# Side-chain replacements in a minibinder for MOB kinase activator-like 2

The target is MOB kinase activator-like 2 from Hexacorallia: MEWLIGKGKKKTIVEETKEVKENKPYLEEQYLKSCILNRNEIEQTVSQPTGIDFNEWIASHTLGHFNQINLLYGCIIEVCTAASCPTMSGPGALTYLWCDDKGKKTKASIAAPQYIDYVMTYVEKYVHDDAVFPSKFGMTFPSTFLTTVKKIEKLLFHVLAHLFCAHYADFVKLELHAHLNCVFINFYLFNMEFNTLDPKETAPLDDLIQAMDLAPPSQS

The starting design is a 91-residue minibinder: ERIFIWQLLQRLFNGFDFGFDDDDDDDDGGSRFDKFFAKFLVALLEDIIERLLNRGPYGYDDDDDDDDDFEKYIEGLEDALEKFKEFLKKQ

The two are predicted to dock like this:
């Protein structure tokens, strides 16, 4: 009971908890609506054109998500270090643990730059593997294609969640927060439209999703 | 303070394959380069180029002899920007 109030500074345990609440700069009104494209433009880029193969549409956007998120991470790589980010953090004090290719969970959290390097290495391997992402149009996609895409999109979401949670102020300083917001909106709308990411995986950013009015009406 | 604009340029120019490899008429079914990504890159490149030109030369005037490297990066970014704009026109 040592952090009880000893002085007349209205120090209650409840007040201390309130003062330690998480800072979420990406929800501030001056940033929330910043976007390099308007919503209708983004929605038009998600819609599958008539005559385009479904798997080819998914593959194109999956590669796009990877490239966009990798570029955004590159913008702040100098400030995402093992010292500044000793764990792979997400919103709400979440910590992501790396799961190796054998399905084994790590014993301890790794620093964000190492985690993100593992993610980008994993994704790069599969998007350039002709057995998974056939490079010629009309080639047959493997039956495991969508399972692989879902894994890729899940890992890419971990990176986005970390960028919002730990680095949004860095993007604001660089005046790139509108770009980060736009990438997230496209990423989320695409994944929900095509069911390439389990909606439960995006729960750490539900407050952002709600504030941006992105949630689909489909519930049951 | 612009902490990483110069390093961001180096990454954009050297670290990513933008998916365009030529202006030869490859009718390339090989490129998975979607319209959203092209719009994102145009906006990003325009913003970065504008900031570099408006903020003035950053190690391109005085300290060392990096003027050629800076101009080379700017030219490369402008070239990439034109290629992405042409891609969007064909859509």
């Amino acid at each position: 009971m040592e952090w009880l109030i000893g002085k007349g500074k209205k120090k209650t345990i409840v007040e201390e908890t309130k003062e330690v609440k998480e800072n979420k700069p990406y929800l501030e009104e001056q940033y929330l609506k910043s976007c390099i494209l308007n919503r209708n433009e983004i929605e038009q880029t998600v819609s599958q054109p008539t005559g385009i193969d479904f798997n080819e549409w998914i593959a194109s956007h999956t590669l796009g998500h990877f490239n966009q998120i990798n570029l955004l991470y590159g913008c702040i790589i100098e400030v995402c270090t093992a010292a500044s980010c000793p764990t792979m953090s997400g919103p709400g004090a979440l910590t992501y643990l790396w799961c190796d290719d054998k399905g084994k969970k790590t014993k301890a959290s790794i620093a964000a730059p190492q985690y993100i390097d593992y993610v980008m290495t994993y994704v790069e391997k599969y998007v350039h593997d002709d057995a998974v992402f056939p490079s010629k149009f009309g080639m047959t996609f493997p039956s495991t294609f969508l399972t692989t895409v879902k894994k890729i999109e899940k890992l890419l979401f971990h990176v986005l969640a970390h960028l919002f949670c730990a680095h949004y102020a860095d993007f604001v300083k660089l005046e790139l927060h509108a770009h980060l917001n736009c990438v997230f909106i496209n990423f989320y709308l695409f994944n929900m439209e095509f069911n390439t990411l389990d909606p439960k995986e995006t729960a750490p950013l539900d407050d952002l999703i709600q504030a941006m009015d992105l949630a689909p009406p489909s519930q049951s | 303070e612009r902490i990483f604009i110069w390093q961001l340029l180096q990454r954009l120019f050297n670290g990513f394959d933008f998916g365009f490899d030529d202006d030869d008429d490859d009718d390339d079914g090989g490129s998975r380069f979607d319209k959203f990504f092209a719009k994102f890159l145009v906006a990003l490149l325009e913003d970065i180029i504008e900031r570099l030109l408006n903020r003035g030369p950053y190690g391109y005037d005085d300290d060392d002899d990096d003027d050629d490297d800076f101009e080379k990066y700017i030219e490369g970014l402008e070239d990439a920007l034109e290629k992405f704009k042409e891609f969007l026109k064909k859509q």

The site is mostly helical. It offers nonpolar side chains such as target L71, L72, C75, L176 and V183, alongside polar ones such as N67, Q68 and H179. Target E56 and a loop carrying F133 and P134 form another part of the surface. The starting binder meets the site with its first two helices and adjoining loops, with F36, F37 and F40 lying along the second helix.

All structures and binding effects described here are inferred by computation, not observed in experiments. Each variant is made from the running best and compared with it.

## R51L

Replacing binder R51 with leucine leaves predicted binding about the same. The arginine, in the second helix, rests against target E175 and hydrogen-bonds to the backbone of L174 and E175. Leucine cannot donate those bonds and finds no lasting partner, which suggests that they contribute little on balance. The starting design remains the running best.

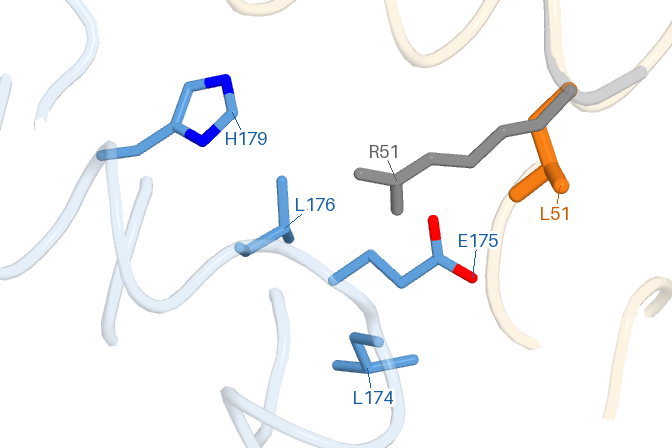
R51L beside target L174, E175, L176 and H179, with the old side chain gray, the new one orange and target residues blue. Dashes in these pictures mark polar contacts in a single prediction; some don't hold up in repeat predictions, and the text doesn't count them.

## R11N, L44F and R51L

Together, R11N, L44F and R51L are predicted to stabilize the complex. In the second helix, binder L44 lies against target L176 and H179, whereas F44 reaches L71 and C75, a nonpolar patch that should suit an aromatic ring. Binder R11 only grazes target G74 and I77, N11 has no persistent contact here, and L51 just brushes L174.

The ring is a plausible source of the gain, but this variant cannot separate it from the other replacements. All three enter the running best.

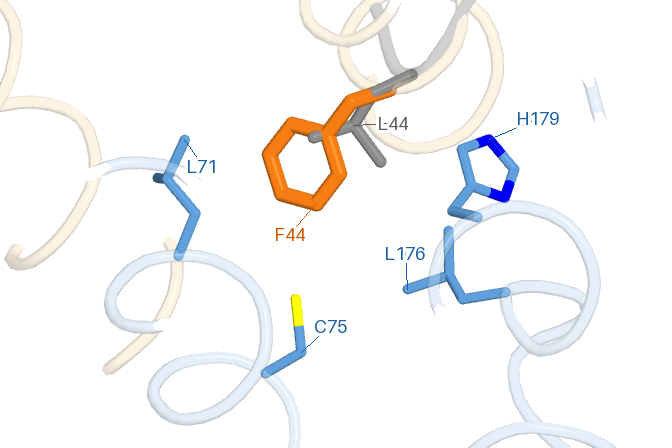
L44F with target L71, C75, L176 and H179.

## L8I and G15I

With L8I and G15I, both in the binder's first helix, predicted binding is stronger. Position 8 trades contact with target L71 and G74 for contact with C75. Glycine 15 has no side chain to offer, while I15 settles against target N67 and L71, and neighboring binder F16 loses touch with N67.

Covering more of this target helix with hydrocarbon may explain the improvement, though the share of each replacement is unknown. Both are carried forward.

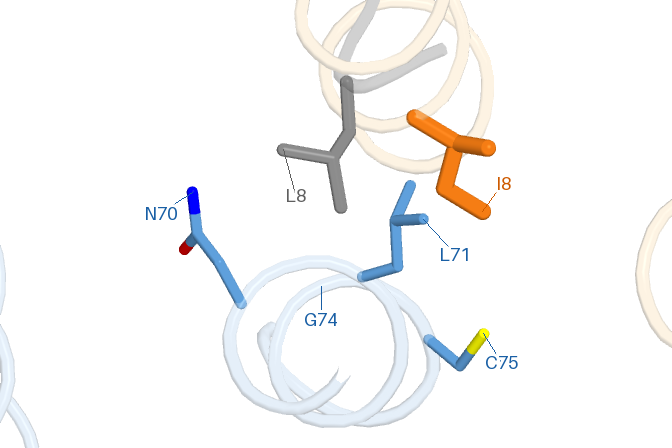
L8I with target N70, L71, G74 and C75.

## Q7F

Q7F makes no appreciable difference to predicted binding. Binder Q7, in the first helix, has no regular partner, and the new ring lies across target N70, G74 and I77. Binder N11 also gains a hydrogen bond to N70. However, binder F4 leaves target E78, and the backbone of binder A43 loses its hydrogen bond to H179. These gains and losses may cancel. The running best keeps Q7.

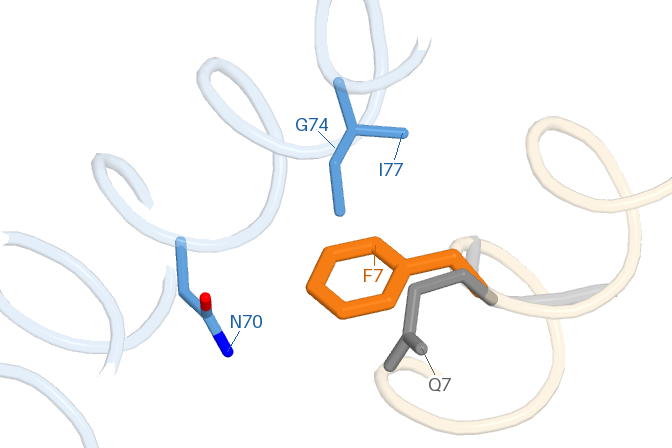
Q7F with target N70, G74 and I77.

## Q7F, G19I and D47S

Combining Q7F with G19I and D47S gives stronger predicted binding. F7 again covers target G74 and I77, while position 19 in the first helix makes no sustained target contact as either residue. In the second helix, S47 keeps the hydrogen bond that D47 makes to target H179, with less bulk and no charge. Binder K39 loses its salt bridge to target E41.

Since Q7F alone changes little, the gain seems to need at least one of the other replacements. Serine may be easier to desolvate than aspartate, or removing a glycine may stiffen the first helix. The running best takes all three.

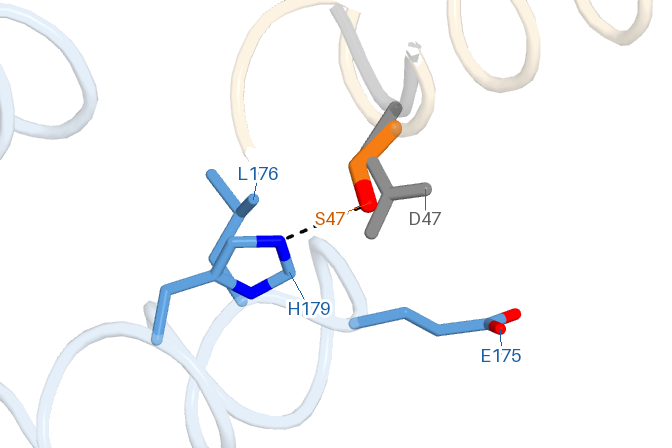
D47S with target E175, L176 and H179.

## D26E and R32A

The loop replacements D26E and R32A are predicted to destabilize the complex. Position 26 engages the target neither before nor after. Binder R32, by contrast, stretches along target E56, A59, S60 and F133, forms a salt bridge with E56, and hydrogen-bonds to the backbone of F133 and P134. Alanine keeps none of this.

Losing the arginine is the likelier cause, although it is not tested alone. Neither replacement is kept.

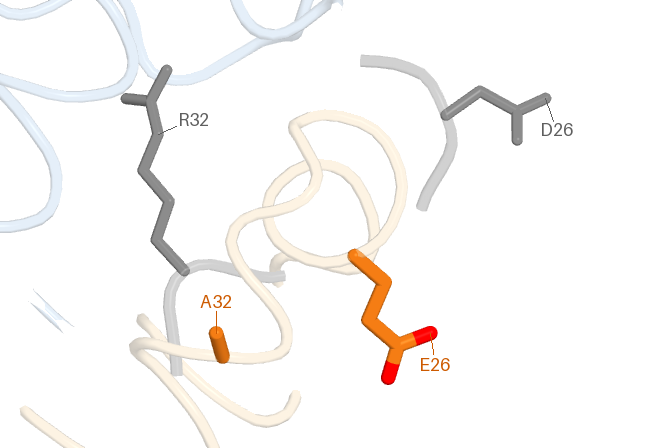
R32A and D26E, with the old binder laid onto the new pose and no target residue near enough to draw.

## D62K

Predicted binding is essentially unchanged by D62K. Neither aspartate nor lysine at this binder loop position stays in contact with the target, which probably explains why reversing the charge matters so little. D62 stays.

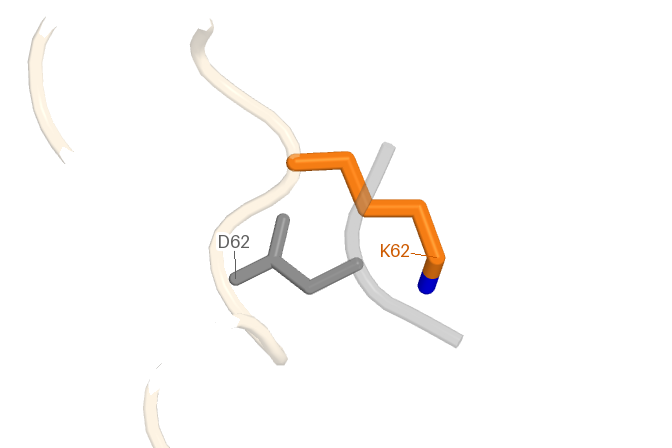
D62K, with no target residue near enough to draw.

## F4I

F4I neither stabilizes nor destabilizes the predicted complex to any clear degree. In this comparison, both side chains sit against target C75 from the binder's N-terminal loop. A smaller hydrophobic group apparently serves as well as the ring here. The running best retains F4.

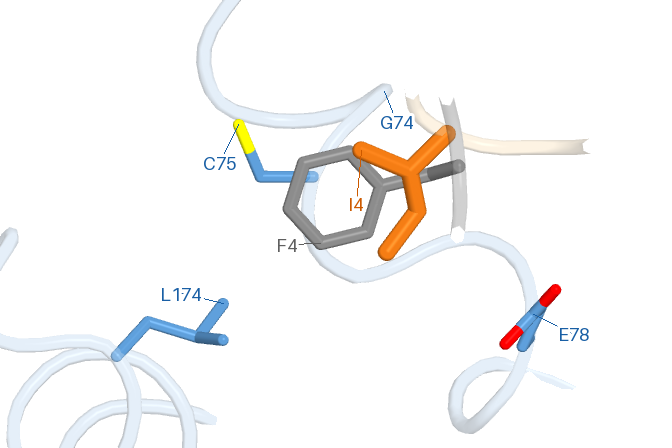
F4I with target G74, C75, E78 and L174.

## F44M

With F44M, predicted binding is much weaker. Binder F44 presses against target L71, C75 and L176. Methionine keeps L71 and L176 and adds L72 and H179, but gives up C75. Elsewhere, binder F36 loses target V183, D34 loses H61, and R32 loses its hydrogen bond to F133, although the K39 salt bridge to E41 returns.

Like the original leucine, methionine lies toward H179 and misses C75. Hydrophobicity alone therefore seems insufficient, and a broad, rigid ring may seat the second helix better. F44 stays.

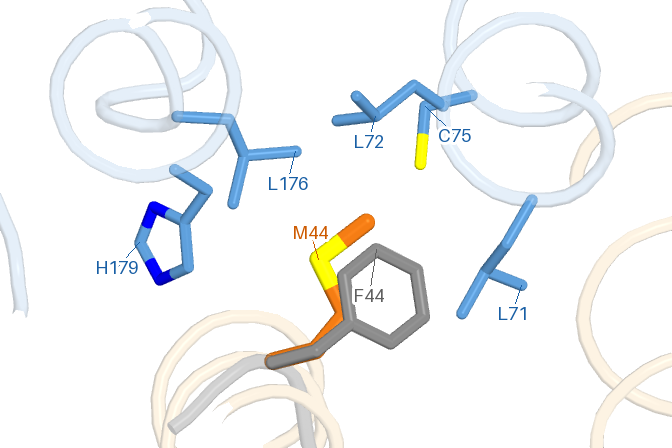
F44M with target L71, L72, C75, L176 and H179.

## E1D

Shortening the binder's first residue through E1D leaves predicted binding much as it is. Glutamate forms a salt bridge with target K173. Aspartate instead makes a backbone hydrogen bond with target E78, bringing two negative charges close together. This looks like a poor trade, but contacts at a mobile chain end may count for little. E1 is retained.

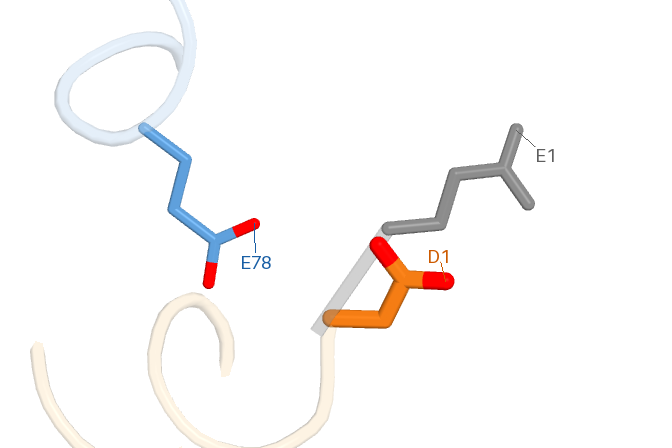
E1D near target E78, with the old binder laid onto the new pose.

## L12I

L12I is predicted to stabilize the complex. Both isomers contact target L71 from the binder's first helix, so the contacts do not explain the gain. Isoleucine branches closer to the backbone and might fit the target leucine more snugly. I12 joins the running best.

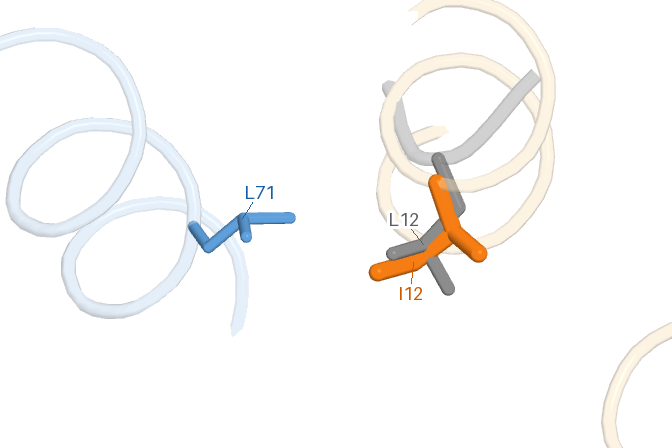
L12I with target L71.

## D34P, A43P and Y58E

Predicted binding becomes far weaker with D34P, A43P and Y58E. In the loop before the second helix, position 34 moves from target H61 to S60. Within that helix, P43 still touches target I36 but lacks the backbone hydrogen bond that A43 makes with H179. Loop position 58 has no lasting target contact either way. Binder R32 also loses F133, and F36 loses V183.

Proline has no amide hydrogen and tends to distort a helix, making A43P a reasonable suspect, though not an isolated one. All three are discarded.

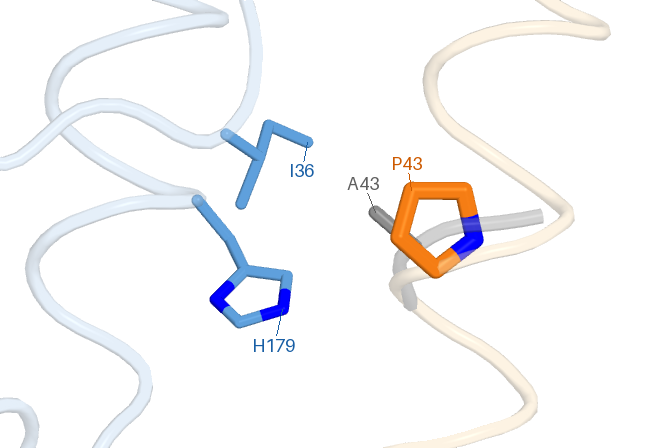
A43P with target I36 and H179.

## S47A

Removing a hydroxyl through S47A weakens predicted binding. Binder S47 hydrogen-bonds to target H179, whereas alanine only skims H179 and L176. Farther away, binder R32 loses its hold on target F133. Both aspartate and serine at position 47 can bond to the histidine, so a polar partner appears useful here. The running best keeps S47.

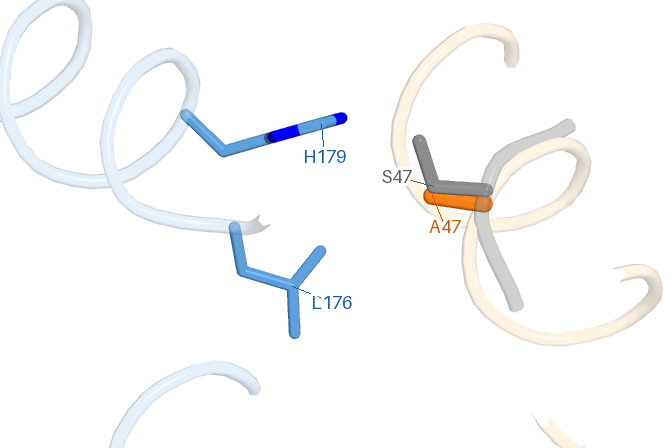
S47A with target L176 and H179.

## F33H and D64E

F33H and D64E together are predicted to destabilize the complex substantially. Neither original loop residue has a consistent target contact, and afterward H33 merely brushes target S60 while E64 remains unengaged. The losses occur elsewhere: binder I12 leaves target L71, and R32 loses A59 and its hydrogen bond to F133.

F33 might help shape the loop that presents R32, but the replaced residues' own contacts do not account for the result. Neither replacement is carried forward.

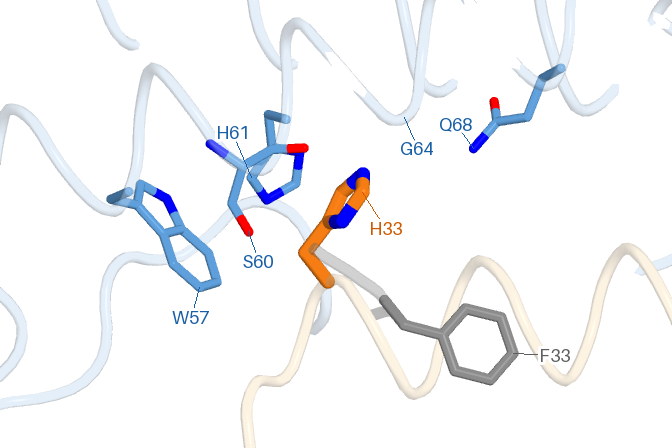
F33H with target W57, S60, H61, G64 and Q68, and the old binder laid onto the new pose.

## F18D

For F18D, predicted binding holds about level. Binder F18, in the first helix, rests on target L63. Aspartate abandons that contact and only grazes target H128. Tolerance of such a drastic chemical change suggests that the L63 contact is peripheral. F18 remains in the running best.

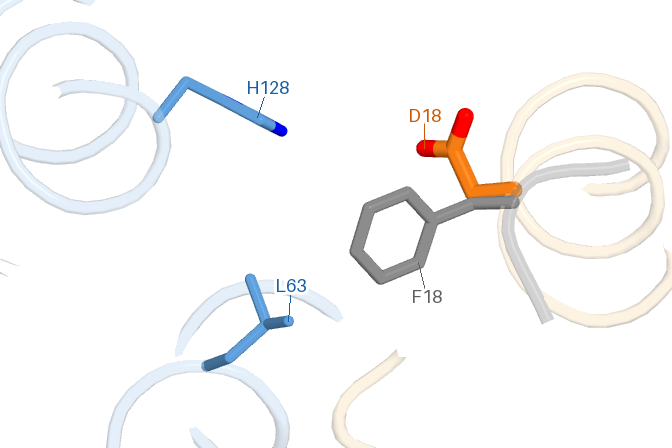
F18D with target L63 and H128.

## I3K, R32N and F37L

The combination of I3K, R32N and F37L gives much weaker predicted binding, and the binder shifts on the target. K3 loses the hydrophobic contact that binder I3 makes with target L174. N32, shorter and uncharged, gives up the arginine's network around target E56, F133 and P134 and only brushes Q44 and T45. In the second helix, L37 keeps target G64 and Q68 but loses N67.

The first helix also rearranges, with binder I8 and N11 meeting target L71 as I15 leaves it. Any of the replacements could contribute, and none is kept.

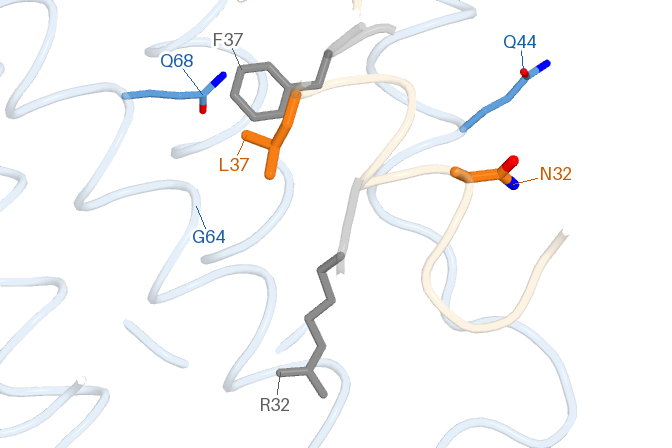
R32N and F37L with target Q44, G64 and Q68, and the old binder laid onto the new pose.

## The resulting design

The overall best carries Q7F, L8I, R11N, L12I, G15I, G19I, L44F, D47S and R51L. Its predicted binding is far stronger than that of the starting design, and its interface is modelled with confidence.

Its sequence is: ERIFIWFILQNIFNIFDFIFDDDDDDDDGGSRFDKFFAKFLVAFLESIIELLLNRGPYGYDDDDDDDDDFEKYIEGLEDALEKFKEFLKKQ

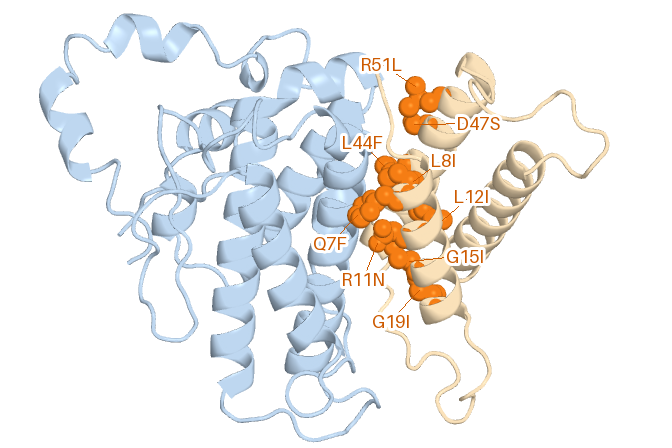
The whole final complex, with the target pale blue, the binder pale orange and side chains that differ from the start as orange spheres.

## What this target wants from a binder

The predictions favor hydrophobic coverage of the target helix running from N67 to C75. Binder F7, I8, I12 and I15 supply it from the first helix and F44 from the second. Single replacements support isoleucine over leucine at 12 and phenylalanine over methionine at 44, while the evidence for 7, 8 and 15 comes from combinations. Binder F36, F37 and F40 extend the aromatic face around target Q68, L72 and V183, though none is tested alone.

Among polar contacts, the predictions favor a hydrogen-bonding side chain at binder 47, such as serine, facing target H179. They also point to keeping the long, positive R32 near target E56 and the F133–P134 backbone, since both variants that remove it, alongside other changes, have weaker predicted binding.

Binder positions 1, 4, 18, 51 and 62 tolerate the replacements tried. The predictions argue against methionine at 44 and alanine at 47, and suggest caution with proline in the second helix or changes to the loop around R32.